Researcher: A tyrosine sits on a strand of our target site, beside a helical surface. The target is a MarR family EPS-associated transcriptional regulator from Sphingomonadales.

Target sequence: MARLSERESLDYELMLLLEQNPELSQRELSRRLGISLGRVNYCLQALAAKGWVKLENFRQSSHKQRYIYALTPDGIASKGAMTGRFLKRKLAEYDHLKAQIALLERELPKRGGDAK

Starting 93-residue minibinder: SKKEEEKKKIEKDLREFLKILEKRLKKKPILAIGSTFIVLSAEINGRIVQLIANYSNGEWLFAVLILDLDDADSETFKEFPTVEEMIEYAAKQ

Modeller: That is the target's Y67, which meets the binder's I52, N54 and F77. All structures and binding changes here are computed predictions, not laboratory measurements.

Researcher: Does the binder mutation A32L hurt or help binding?

Modeller: It hurts predicted binding badly. A32, on strand 1, rests against the target's A48 and A49. With leucine no reliable complex emerges, perhaps for lack of room.

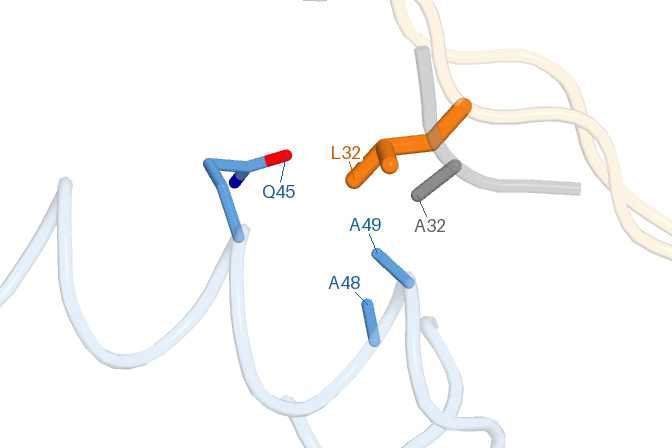
A32L near target Q45, A48 and A49, with the old side chain gray, the new orange and target residues blue. Here and below, any dashes link polar atoms that lie close in one sampled model; the text follows the consensus of the predictions, so the two can differ.

Researcher: Which way, if any, does F37N move binding?

Modeller: Sharply downward, in the prediction. F37, on strand 2, covers target K54 and L55. Asparagine leaves the binding mode uncertain, suggesting that this patch needs a larger, less polar partner.

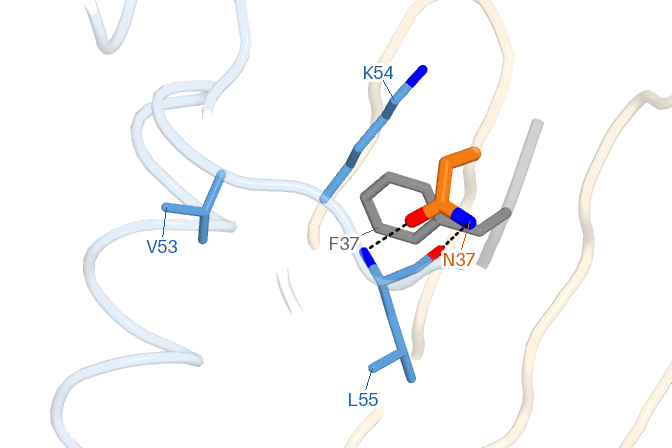
F37N near target V53, K54 and L55.

Researcher: Does the K8A/I52A/F77L mutant lose affinity?

Modeller: No, predicted affinity is about preserved. Position 8 makes no steady target contact, and the smaller A52 and L77 still reach target Y67. The starting design remains the current lead.

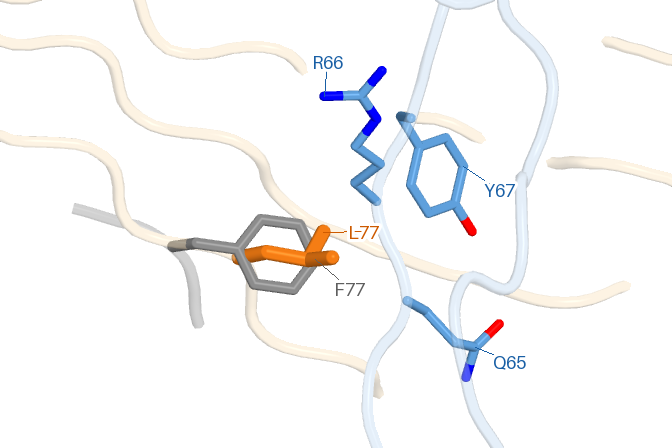
F77L near target Q65, R66 and Y67.

Researcher: Is E75R an upgrade?

Modeller: No, a large predicted downgrade, with no dependable docking. E75, on strand 5, only grazes target R27, but an arginine there might repel it.

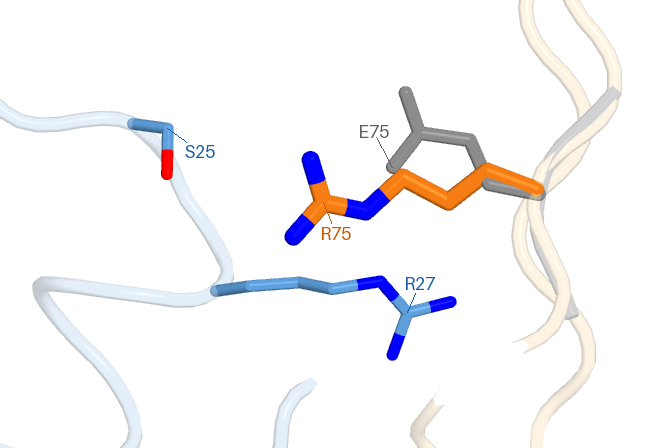
E75R overlaid on the earlier pose, near target S25 and R27.

Researcher: Does Q50R/L61D/A72I help or hurt?

Modeller: It hurts greatly, with no convincing complex predicted. Q50 hydrogen-bonds to target Q26 and N41, L61 skims N57 and Y67, and A72 has a backbone hydrogen bond with R27. Any of these replacements could be responsible.

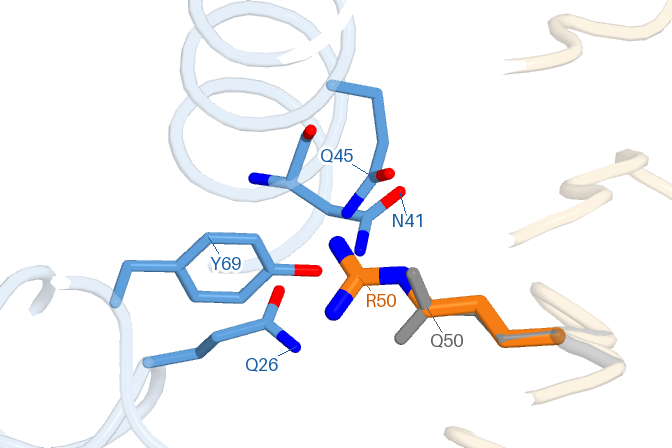
Q50R overlaid on the earlier pose, near target Q26 and N41.

Researcher: Where does S41R/I48L/E75L take binding?

Modeller: Far downward, with no settled placement predicted. S41 and I48 both meet target N41, and arginine may crowd that spot, though its effect isn't isolated.

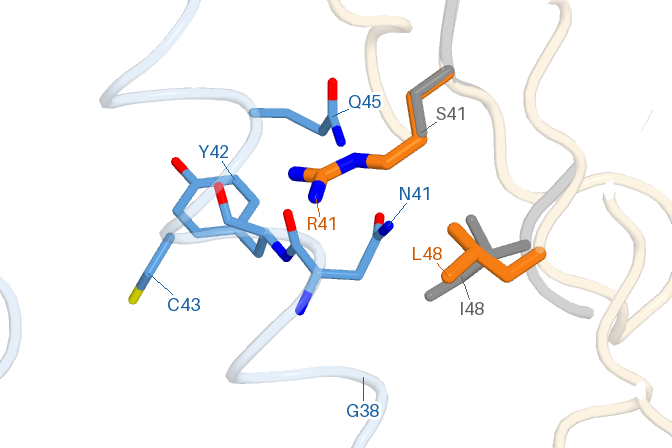
S41R/I48L overlaid on the earlier pose, near target N41 and Q45.

Researcher: Does A32V cost affinity?

Modeller: No, it gains predicted affinity and becomes the current lead. Valine keeps target A48 and A49 and adds Q45, apparently filling a space that leucine overfills. Elsewhere, Q50 gains a hydrogen bond to target Y69, while S41 loses its bond to N41.

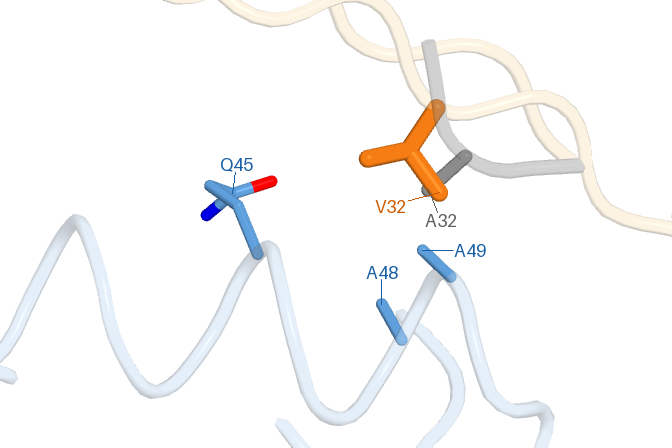
A32V near target Q45, A48 and A49.

Researcher: Is I30T an upgrade on that?

Modeller: More of a predicted sidegrade, so it isn't kept. Threonine gives up packing against target Y42 and only brushes Q45. The binder's S41 regains its hydrogen bond, possibly compensating.

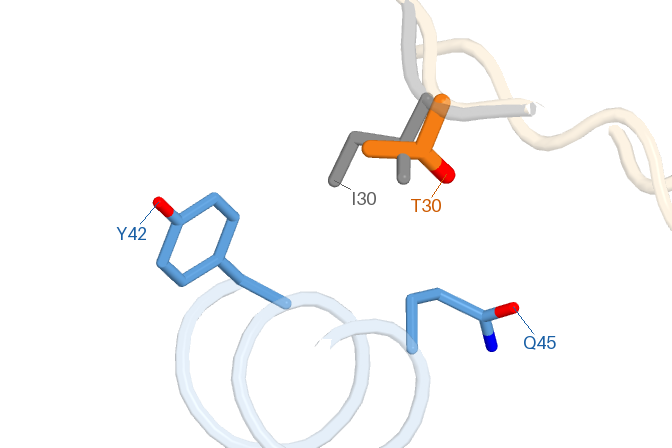
I30T near target Y42 and Q45.

Researcher: Does N54V/A63G/F77L hurt or help?

Modeller: It helps predicted binding and becomes the current lead. On strand 3, V54 adds target L55 and E56 to the existing Y67 contact, while positions 63 and 77 keep their partner, Y67. Nonpolar, strand-friendly valine plausibly suits this surface, but the credit belongs to the set.

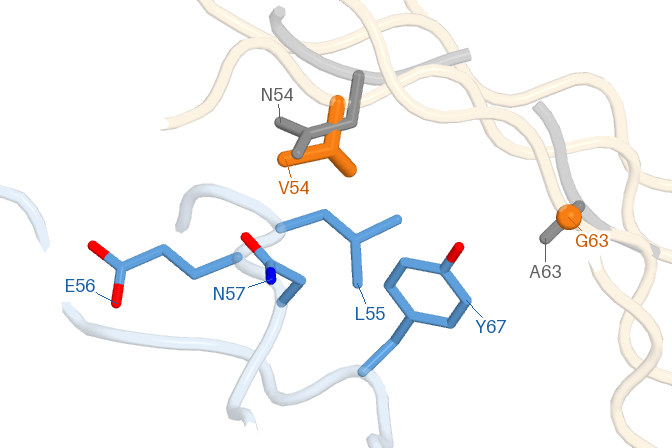
N54V/A63G near target L55, E56, N57 and Y67.

Researcher: In what direction does Q50V/V54M/E79D move binding?

Modeller: Steeply downward, as modelled. M54 additionally reaches target N57, but V50 loses the hydrogen bond to target Q26, and the shorter D79 loses that to Q65. Those losses may outweigh the extra packing.

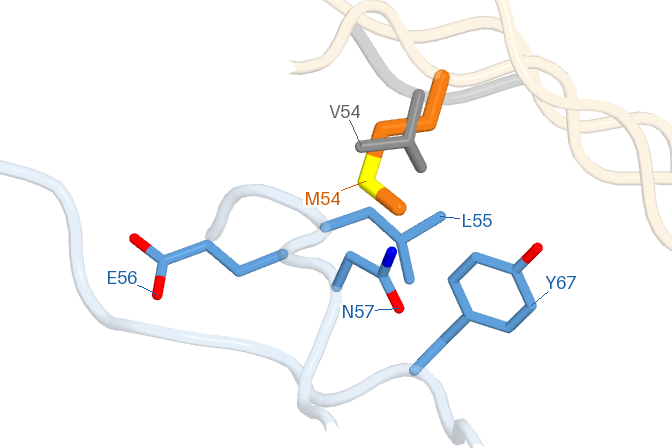
V54M near target L55, E56, N57 and Y67.

Researcher: Does the L67H mutant lose affinity?

Modeller: No, expected affinity holds, though the mutation isn't adopted. On strand 4, histidine stays against target L37 and lets go of Q26, so that packing seems dispensable.

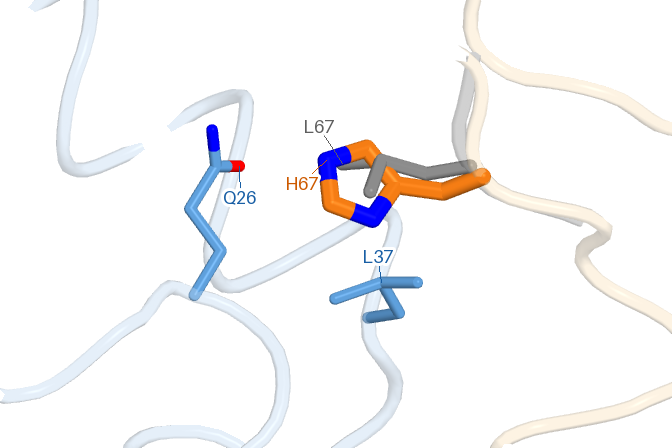
L67H near target Q26 and L37.

Researcher: Is V32F/Q50M/E79R an upgrade?

Modeller: No, a severe predicted downgrade, without a credible complex. Phenylalanine probably overfills the space by target A48 and A49, although losing the polar Q50 or reversing the charge of E79 could also matter.

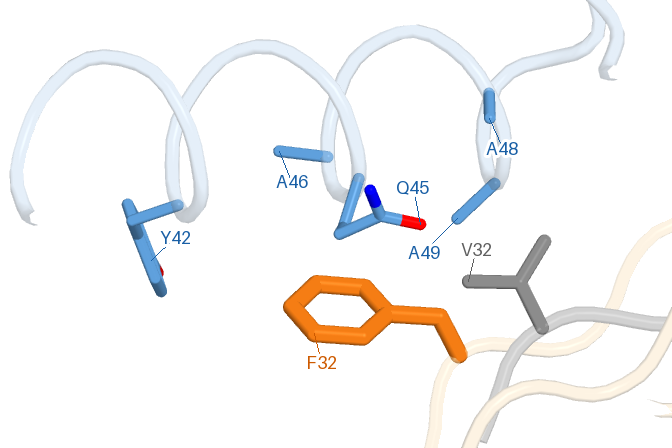
V32F near target Q45, A48 and A49.

Researcher: Does L69Y/L77F/E79F help or hurt?

Modeller: It hurts, by prediction. Y69 still only skims target G38, and F77 keeps Y67. F79 trades a hydrogen bond with target Q65 for packing, while binder I30 and L67 lose their packing against Q45 and L37, respectively. These losses may add up.

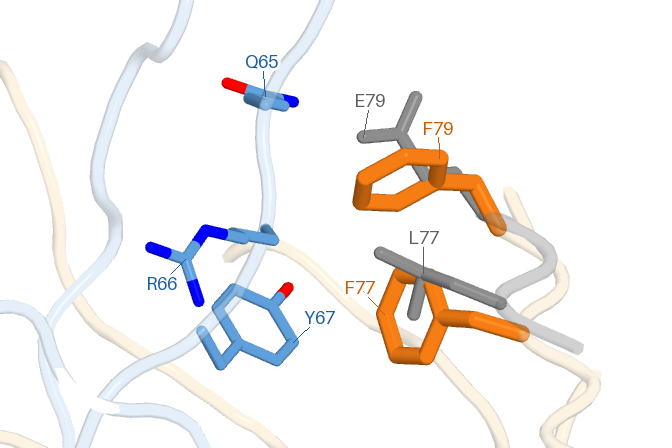
L77F/E79F near target Q65, R66 and Y67.

Researcher: Which way does I30M/L61G/A72D shift binding?

Modeller: Upward in the prediction, making it the current lead. M30 keeps target Y42 and Q45, G61 gives up N57, and V54 slips off L55 and E56. In a loop, D72 forms a backbone hydrogen bond with target R27, whose positive charge may also favor aspartate. The individual contributions can't be separated.

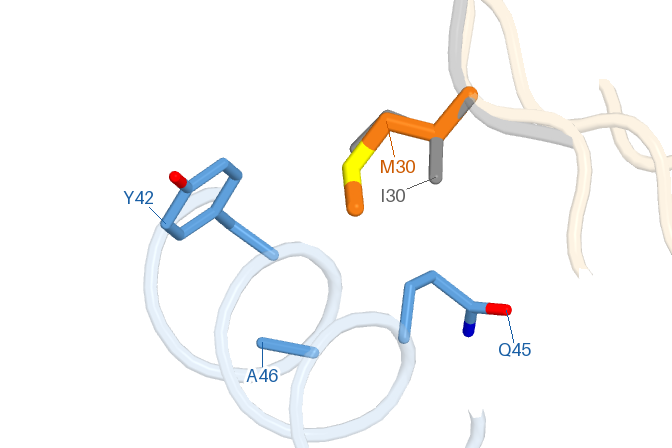
I30M near target Y42, Q45 and A46.

Researcher: Does F37W cost affinity?

Modeller: Yes, predicted affinity is lost. Tryptophan meets target A48, K54 and L55 just as phenylalanine does, so the contacts don't explain the drop.

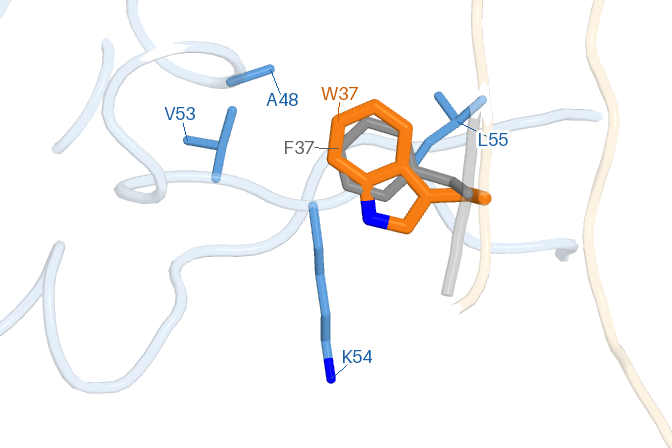
F37W near target A48, K54 and L55.

Researcher: Is F37H an upgrade?

Modeller: No, a predicted downgrade. Histidine retains target K54 and L55 but loses A48. Its smaller, more polar ring probably covers the patch less well.

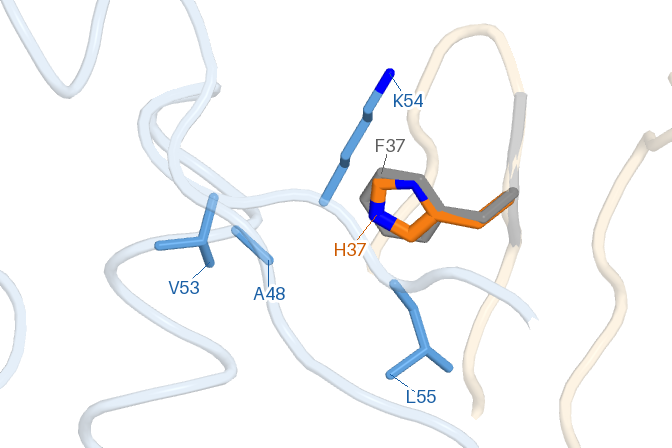
F37H near target A48, K54 and L55.

Researcher: Does I48E/E75R/E79Q hurt or help?

Modeller: It hurts heavily, leaving no trustworthy predicted arrangement. I48 lies against target L37 and N41, where a charge may be unwelcome. However, E75R is damaging alone in the starting design, so I48E can't be singled out.

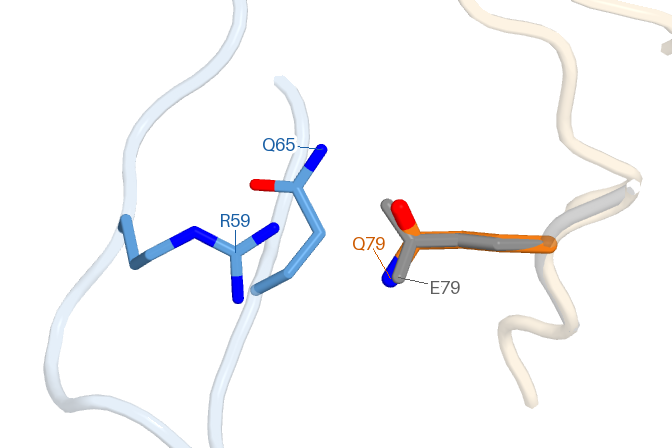
E79Q overlaid on the earlier pose, near target R59 and Q65.

Researcher: Where does S41K/D72Y/E79Q move binding?

Modeller: Far downward, with the modelled docking unresolved. Lysine puts a long, charged chain beside target N41 and Q45, and tyrosine replaces the acid near R27. Either could contribute.

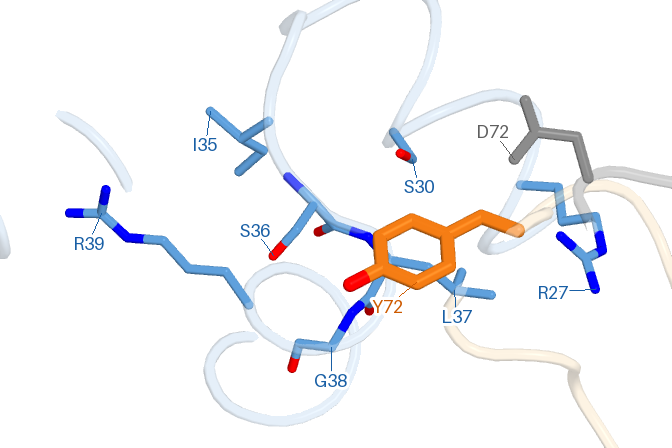
D72Y overlaid on the earlier pose, near target R27 and L37.

Researcher: Does the F37Q/S41T/S56D mutant lose affinity?

Modeller: Yes, predicted affinity falls. Q37 hydrogen-bonds to the backbone of target L55 but loses A48, while T41 and D56 remain marginal contacts. Binder V39 and V54 also lose packing, which the new bond apparently fails to offset.

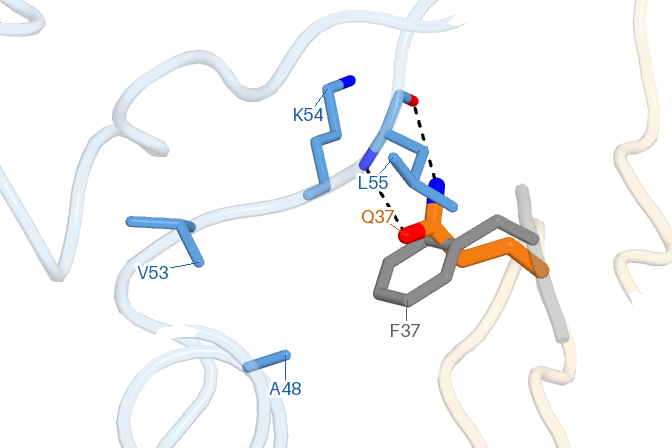
F37Q near target A48, K54 and L55.

Researcher: Which design is best overall?

Modeller: The one carrying I30M/A32V/N54V/L61G/A63G/A72D/F77L. It is predicted to bind far better than the start, with a confidently modelled interface.

Final sequence: SKKEEEKKKIEKDLREFLKILEKRLKKKPMLVIGSTFIVLSAEINGRIVQLIAVYSNGEWGFGVLILDLDDDDSETLKEFPTVEEMIEYAAKQ

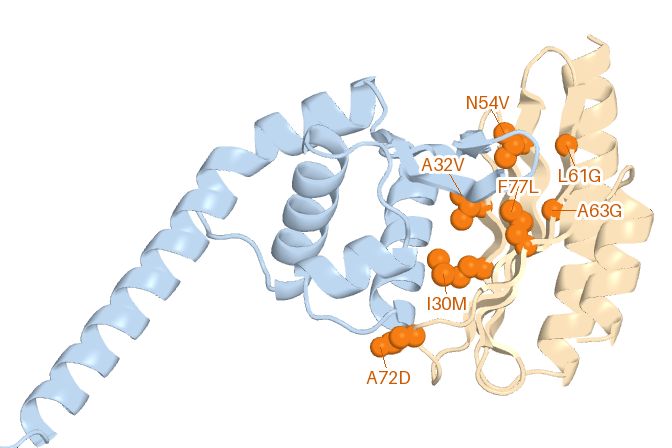
The final complex, with the target pale blue, the binder pale orange and side chains changed from the start as orange spheres.

Researcher: What does this target want from a binder?

Modeller: The predictions favor a sheet of carefully sized nonpolar side chains. The clearest preferences are valine at binder position 32, against target Q45, A48 and A49, and phenylalanine at 37, against A48, K54 and L55. Binder I52, V54 and L77 gather around target Y67, and I48 and L67 cover target L37. M30 lies on target Y42 and Q45, though positions 30 and 67 tolerate some polarity.

Among polar contacts, they favor keeping Q50 bonded to target Q26, and backbone hydrogen bonds between the binder's D68, D71, D72 and S74 and target R27, although no single mutation isolates these roles.

They disfavor leucine or aromatic bulk at binder position 32, polar residues or tryptophan at 37, and arginine at 75. Long basic side chains at 41 and an acid at 48 also look risky, but that evidence comes only from combined mutations.